Researcher: What surface of the target does this binder cover?

Modeller: A largely hydrophobic patch of helix and proline-rich loop, together with the N-terminus, on a DUF2249 domain-containing protein from Pseudomonadota. The binder is a nanobody. Every structure and binding effect here is a computational judgement, not a measurement.

Researcher: The target sequence is: MGVEPKRWRDAQGEHIDVRGLPPPQPLVAILRLVHEVQDDDGVVIVHHDRDPLLLYPQLAEIGWRAERLEADADTVLLRLERDP

The starting nanobody is: QVQLQESGGGLVQAGGSLRLSCAASGFTSGIIFTGWYRQAPGKEREFVAAIYGGDLKEYADSVKGRFTISRDNAKNTVYLQMNSLKPEDTAVYYCAAVVFVGRQFYDYWGQGTQVTVSS

In silico complex, binder last:
């Protein structure tokens, strides 16, 4: 299960692109990155090829939330941040 | 520690059916993902089907509509029902599980079970 997703940082936050990765790599990679974020106001931008239904309860358990952003039809784009 | 044991493989004619079992033992309460992967000779291991906590399921496109993954929590066993089998489904099938505990992810694999589909 060892393919690493593409990551980059810009003004919107830390991006991770998990499209095309087989399960469970998208879930594991996203949660690993979320754990790495140290800034209280840090943001993760997820590029996914489907709605990751199991991600949302896992995020809530660690005090994070997700907001769906507008994206192309073949991408689910999520903005992740800590709960206030 | 989690141990996984596959069973149910064998030889079957095209169009037939098999059911694979993946029995888990050890620290099974930490499992967040159980999946099936397969590897044909000379090819890379590929994803087949998975079941997550909450019974959400995913399938590779090549098996959708033919394979069904399910779970029996009382037996700590995940099943892969394989219908309408094709020679292209011939492979060693591996069960894998991911455990999340202590904020770390751990992967466990079974030894594999051979599925051979004759034409």

Numbering is sequential along each chain, with no antibody scheme. The baseline is the best design so far.

Round one is L56V, E58A and D107I. Binder Leu56 rests on target Leu53 and Leu54, binder Glu58 touches target Pro23 and salt-bridges Arg50, and binder Asp107 meets target Met1. Is the binder improved?

Modeller: It appears not; predicted binding is about level. In a shifted pose, the valine meets target Pro57, the alanine grazes Leu54, and the isoleucine reaches Pro24, Gln25 and Val28. New packing may offset the lost salt bridge. The baseline stays.

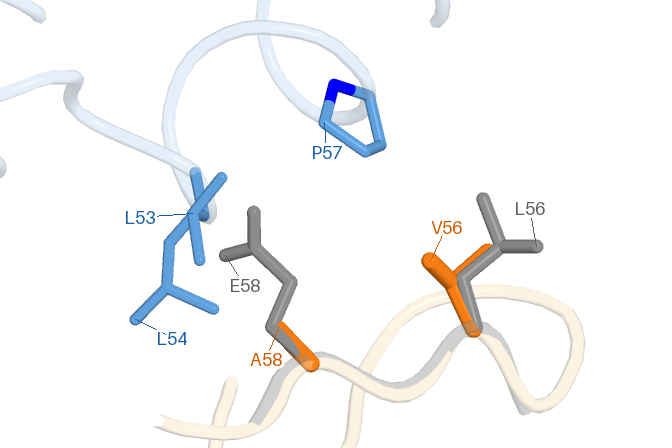
E58A and L56V near target Leu53, Leu54 and Pro57, with the old binder laid onto the new pose, old side chains gray, new ones orange and target residues blue. In every panel, a dashed line is a polar contact in that particular model; the description keeps to bonds found in a majority of the models.

Researcher: Binder Phe33, in CDR1, lies against target Pro23 and Pro24. Rank F33L with L56M against the baseline: which binds more strongly?

Modeller: The baseline, by prediction. The variant cannot be placed reliably. Leucine may cover the prolines less well than a flat ring, though L56M could also be responsible.

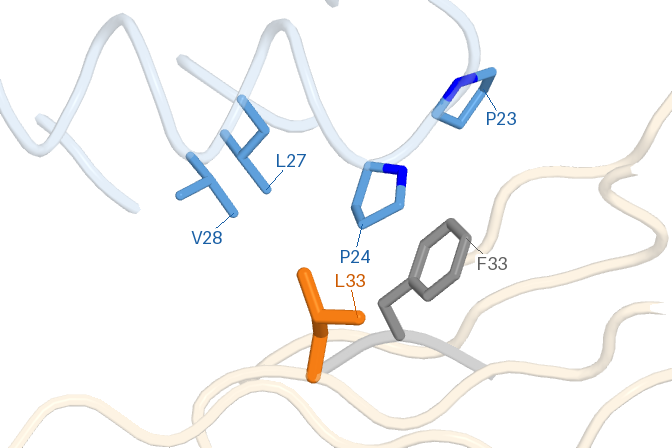
F33L beside target Pro23, Pro24, Leu27 and Val28.

Researcher: Next, F33A and E58W come with A96L, whose original alanine grazes target Met1. How does that compare?

Modeller: It is predicted to bind worse, with no dependable pose. Lost proline packing and added bulk are both plausible causes.

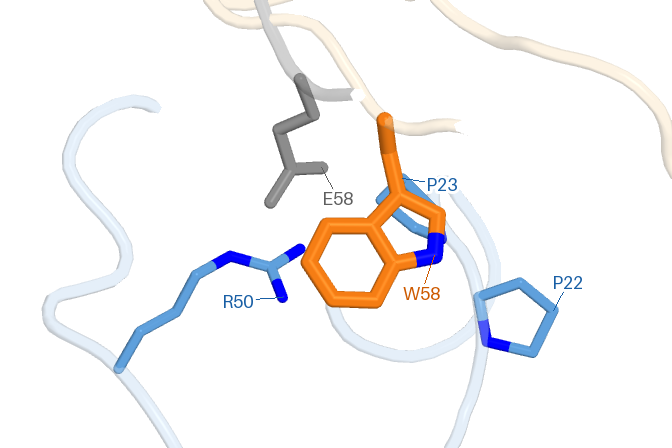
E58W near target Pro22, Pro23 and Arg50.

Researcher: Binder Tyr52, in CDR2, sits on target Leu27 and Leu54. Would swapping in Y52P with F33L be an upgrade?

Modeller: No, a predicted downgrade, and its placement is uncertain. Two aromatic rings leave the interface together, and proline may distort CDR2.

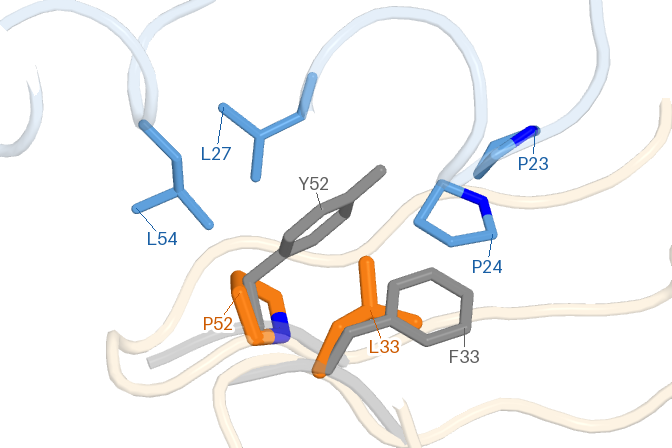
Y52P and F33L laid onto the baseline pose, near target Pro23, Pro24, Leu27 and Leu54.

Researcher: Should Y52L with F100Q count as a gain of binding? Binder Phe100, in CDR3, has no consistent contact.

Modeller: No, it is computed as neutral and is not kept. The leucine holds target Leu54 but not Leu27, and the glutamine brushes target His35 and Gln58. A smaller hydrophobe seems adequate at position 52 in this pose.

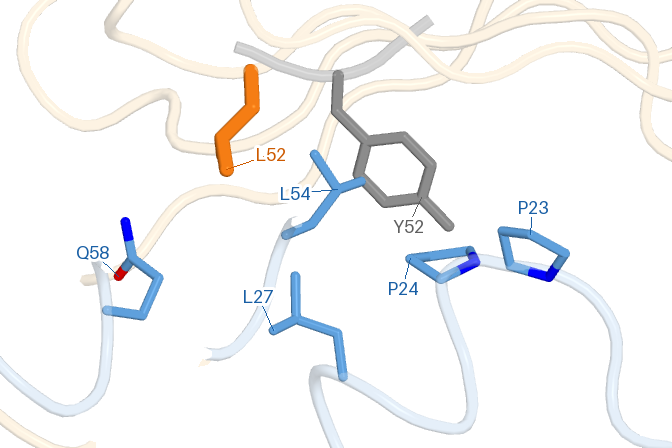
Y52L with target Leu27, Leu54 and Gln58.

Researcher: Binder Arg103 only skims target His35. Is binding preserved with F33R, Y52N and R103D?

Modeller: No, modelled binding is reduced, and no clear pose emerges. Polar replacements for the two rings probably suit the target's prolines and leucines poorly.

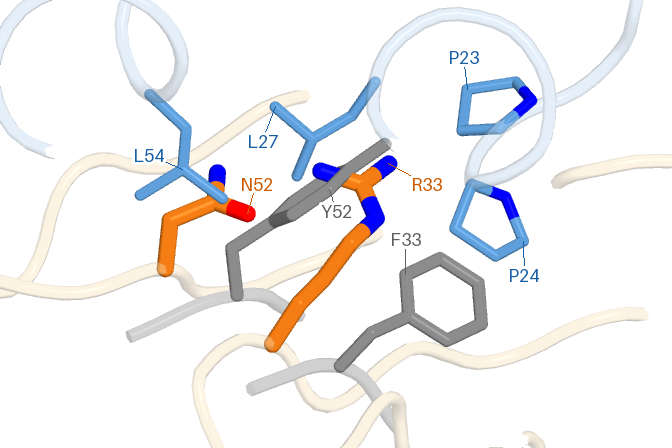
Y52N and F33R near target Pro23, Pro24, Leu27 and Leu54.

Researcher: In CDR3, Gln104 has no stable partner, while Phe105 leans on target Val28 and Leu31. Do Q104S and F105S improve the binder?

Modeller: It appears so, by a large predicted margin, and this becomes the baseline. Binder Ser105 hydrogen-bonds to target Arg32, and binder Ser104 grazes target His35. The pose shifts: binder Phe33 trades target Pro23 for Val28, and binder Asp107 now salt-bridges target Arg32. Smaller side chains may let CDR3 settle against the helix, but neither mutation can be credited alone.

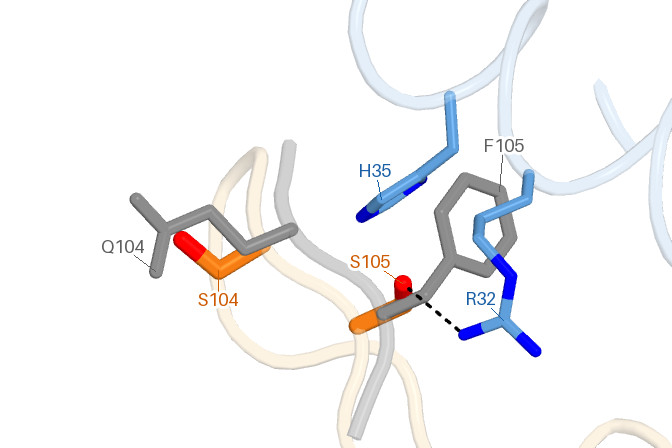
F105S and Q104S beside target Arg32 and His35, with the old binder laid onto the new pose.

Researcher: Rank A97F with D107M against that baseline. Binder Ala97 lightly touches target Met1, while the aspartate contacts both Met1 and Arg32.

Modeller: The baseline is predicted to be far stronger. The variant has no trustworthy pose, but methionine cannot form the salt bridge, and phenylalanine may crowd the base of CDR3.

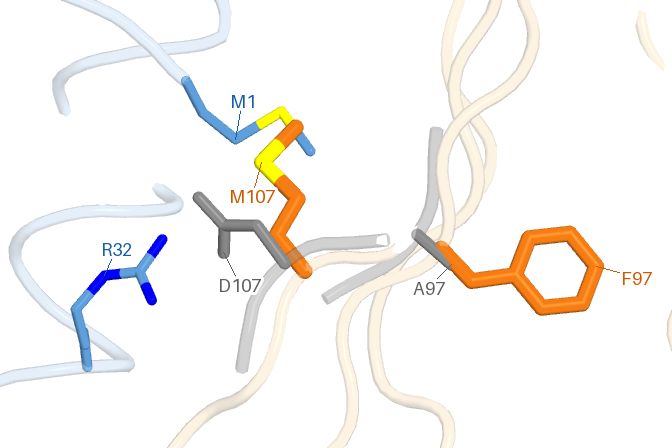
D107M and A97F laid onto the baseline pose, with target Met1 and Arg32.

Researcher: Now L56W, V98Y and R103H. The leucine currently covers target Leu54, Pro57 and Gln58, the valine meets Met1, and the arginine meets Gln38. How does the variant compare?

Modeller: Its computed binding is far worse, and its contacts cannot be assigned. Two large aromatics may not fit where smaller aliphatic side chains sit.

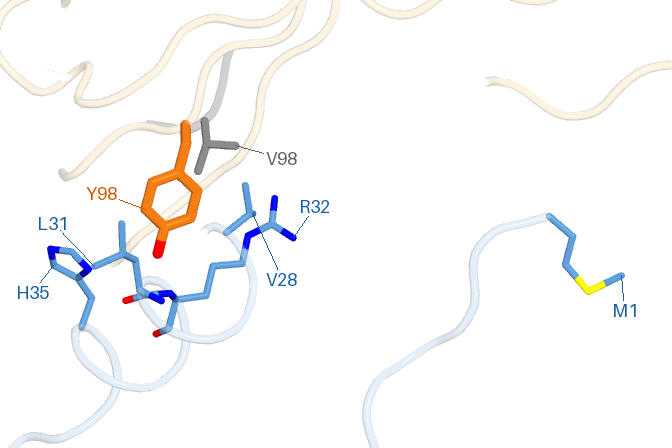
V98Y near target Met1, Val28, Leu31, Arg32 and His35.

Researcher: Binder Gly53 makes a backbone hydrogen bond to target Gln58. Would G53Y with R103K be an upgrade?

Modeller: No, more of a wash in the predictions, so neither stays. The tyrosine keeps that bond and adds one to target Glu61, and the lysine salt-bridges target Asp40. Binder Gly54 loses its backbone bond to target Glu61, so the exchanges may cancel.

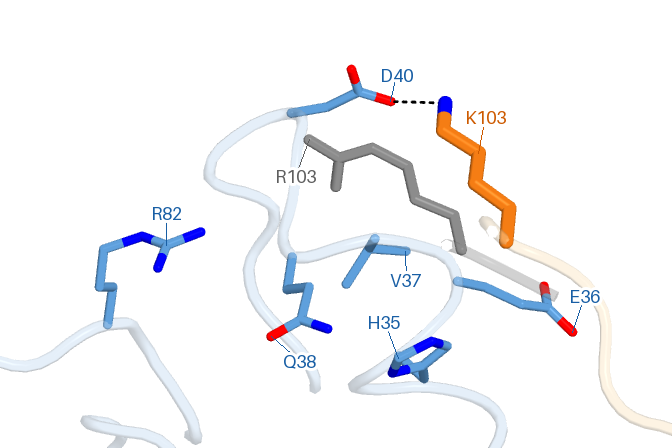
R103K near target His35, Gln38 and Asp40.

Researcher: G53R, S104L and D107E alter the residues facing target Gln58, His35 and the Met1–Arg32 pair, respectively. Is this a gain-of-binding variant?

Modeller: No, it is expected to lose binding. Those contacts persist, including the salt bridge, and the glutamate adds a bond to the target Met1 backbone. Binder Gly54 again loses target Glu61, but the contacts do not clearly explain the decline.

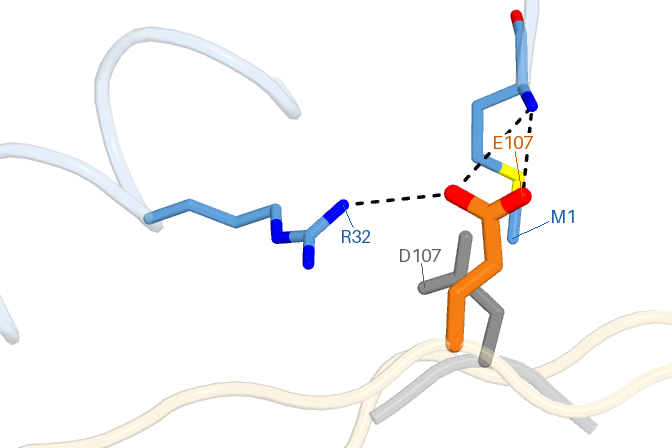
D107E with target Met1 and Arg32.

Researcher: Is binding preserved with S104K and S105G, replacing the serines that brush target His35 and bond to Arg32?

Modeller: No, the prediction is for weaker binding. The lysine finds no lasting partner, the glycine hardly reaches target Arg32, and binder Gly102 loses its backbone bond to target His35. The missing hydrogen bonds probably loosen CDR3.

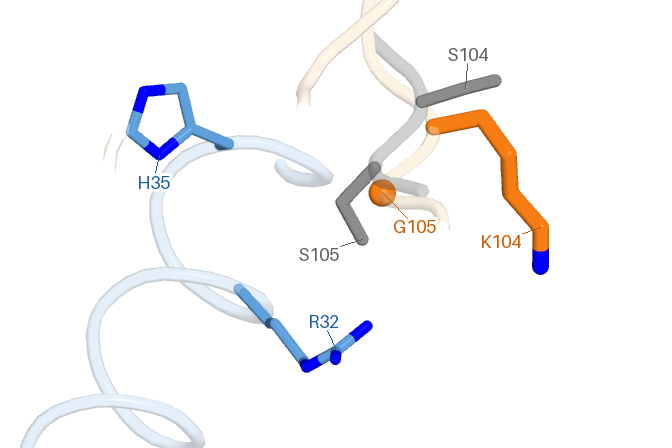
S105G and S104K beside target Arg32 and His35.

Researcher: Next are Y52N, S105F and Y108W. Binder Tyr52 now lies on target Leu27 and Gln58, the serine bonds to target Arg32, and binder Tyr108 skims target Met1. Is that an improvement?

Modeller: It appears not; predicted binding worsens greatly, in a different pose. The phenylalanine lies against target Leu31, Arg32 and His35, with a backbone bond to Arg32. The asparagine only grazes target Leu54 and Pro57, and the tryptophan holds nothing steadily. Bulk at 105 may displace the binder despite making contacts, though the other mutations could contribute.

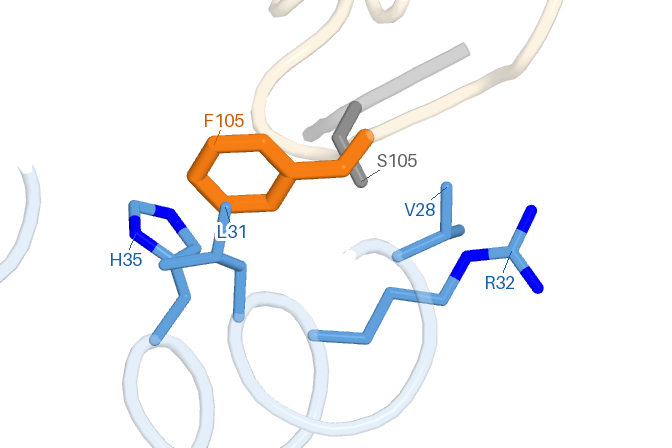
S105F near target Val28, Leu31, Arg32 and His35, with the old binder laid onto the new pose.

Researcher: Binder Ile32 has no regular contact, and Asp107 pairs with target Arg32. Which is stronger, I32G with D107N or the baseline?

Modeller: The baseline, as modelled. Asparagine still touches target Met1 and hydrogen-bonds to Arg32, but lacks the charge. Backbone bonds to target Glu61 and His35 also disappear. Weaker electrostatics or a more flexible CDR1 could explain it.

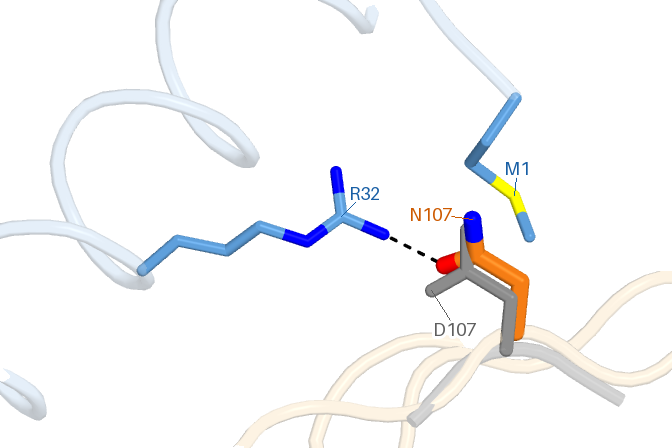
D107N with target Met1 and Arg32.

Researcher: Binder Lys57 grazes target Leu54, and binder Arg103 rests on target Gln38. Following K57F and R103H, how does binding compare?

Modeller: It is predicted to be comparable, so the baseline stands. The histidine bonds to the target His35 backbone and touches Glu36 and Gln38, while the phenylalanine remains marginal. These extra contacts seem to add little.

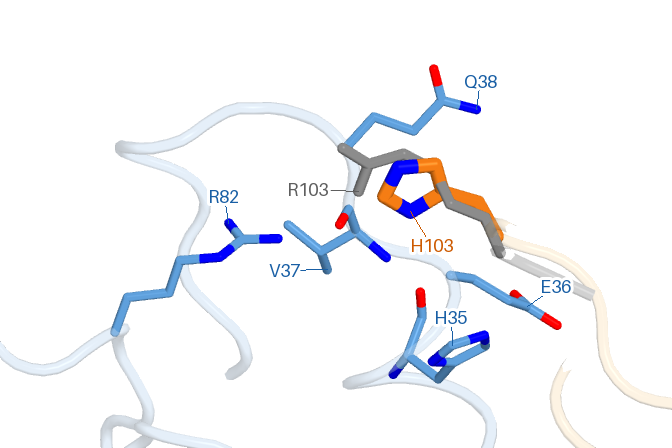
R103H near target His35, Glu36 and Gln38.

Researcher: Suppose R103H comes with G102Q instead, replacing the glycine whose backbone bonds to target His35. An upgrade?

Modeller: Yes, a predicted upgrade, and both carry forward. The histidine keeps target Gln38, while the glutamine has no steady partner. Binder Ile32 and Phe33 gain target His35 and Met1, respectively, and binder Phe100 leaves target Arg32. CDR1 packing may help, but the mutated residues' own contacts do not explain the gain.

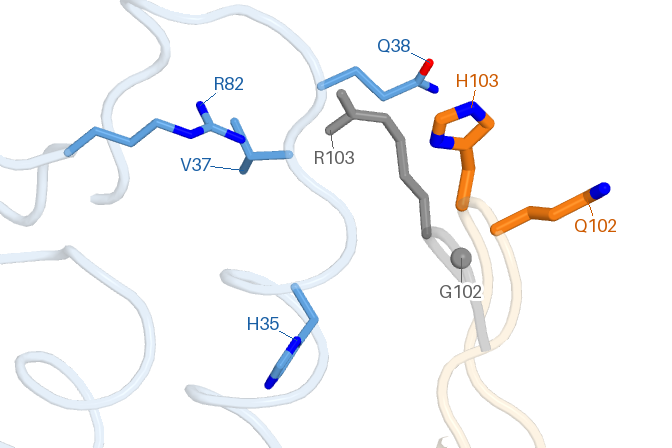
R103H and G102Q near target His35, Val37 and Gln38.

Researcher: Do L56K, S105A and Y108F make a gain-of-binding variant? The leucine covers target Leu54, Pro57 and Gln58, the serine now bonds to Arg32 and Glu36, and the tyrosine brushes Met1.

Modeller: No, computed binding falls sharply, with no credible pose. Putting charge on a hydrophobic patch and deleting a bonding hydroxyl are both likely costs.

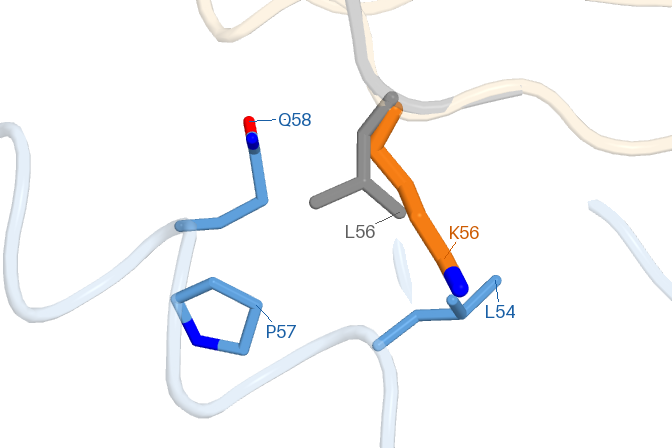
L56K laid onto the baseline pose, with target Leu54, Pro57 and Gln58.

Researcher: Is binding preserved with F33M, G53R and Q102G? The phenylalanine touches target Met1, Pro24 and Val28, the glycine bonds to target Gln58, and the glutamine is unpartnered.

Modeller: Preserved and improved, by prediction, making this the baseline. The methionine rests on target Pro24, and the arginine keeps the backbone bond while lying against target Glu61. Binder Gly102 and His103 both bond to target His35, and binder Phe100 meets target Leu31 and Arg32. A better-seated CDR3 may contribute, but the three effects cannot be separated.

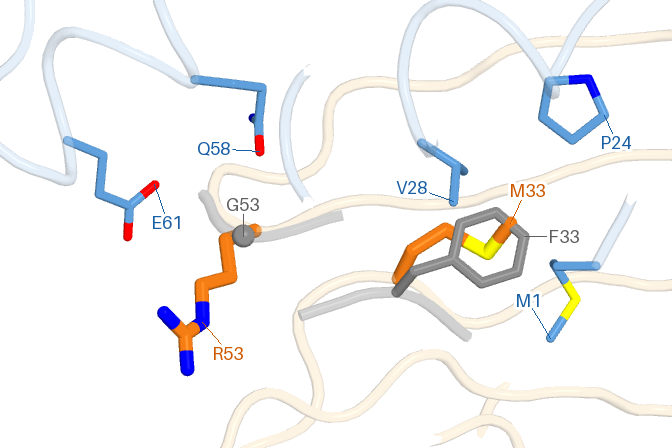
F33M and G53R near target Met1, Pro24, Val28, Gln58 and Glu61.

Researcher: Which design is best overall?

Modeller: That one, carrying F33M, G53R, R103H, Q104S and F105S. It is predicted to bind far better than the start, with a confidently modelled interface.

Its sequence is: QVQLQESGGGLVQAGGSLRLSCAASGFTSGIIMTGWYRQAPGKEREFVAAIYRGDLKEYADSVKGRFTISRDNAKNTVYLQMNSLKPEDTAVYYCAAVVFVGHSSYDYWGQGTQVTVSS

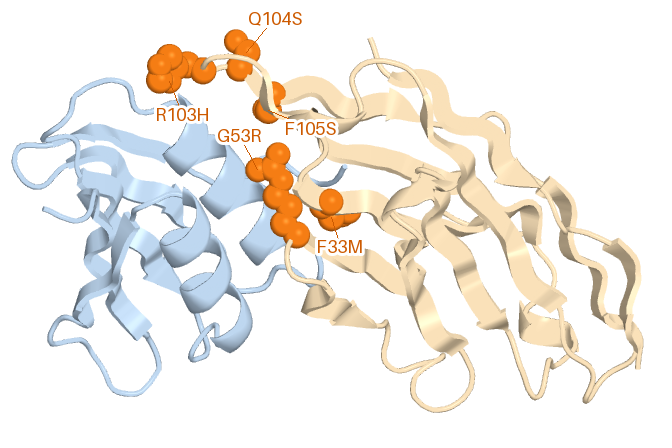
The final complex, with the target pale blue, the binder pale orange and side chains that differ from the start as orange spheres.

Researcher: What does this target want from a binder?

Modeller: The predictions favor polar CDR3 contacts beside hydrophobic packing. Target Arg32 takes a small hydrogen-bonding side chain from binder Ser105 and a short acidic one from Asp107. Target His35 bonds with the binder's Gly102, His103 and Ser104, with Phe100 packed alongside.

Binder Tyr37, Ala96, Val98 and Trp109 surround target Met1. Hydrophobic binder Met33 and Phe47 cover the target's proline loop. In CDR2, Tyr52 meets target Leu27 and Gln58, position 53 offers target Gln58 a backbone bond, and a medium aliphatic side chain at 56 suits target Leu54 and Pro57.

Because the mutations come in groups, the cautions are inferences. The predictions disfavor tiny or charged residues at binder position 33, proline or asparagine at 52, lysine or tryptophan at 56, and large aromatics at 97, 98 or 105. Once binder Ser105 and Asp107 engage target Arg32, the predictions favor keeping both.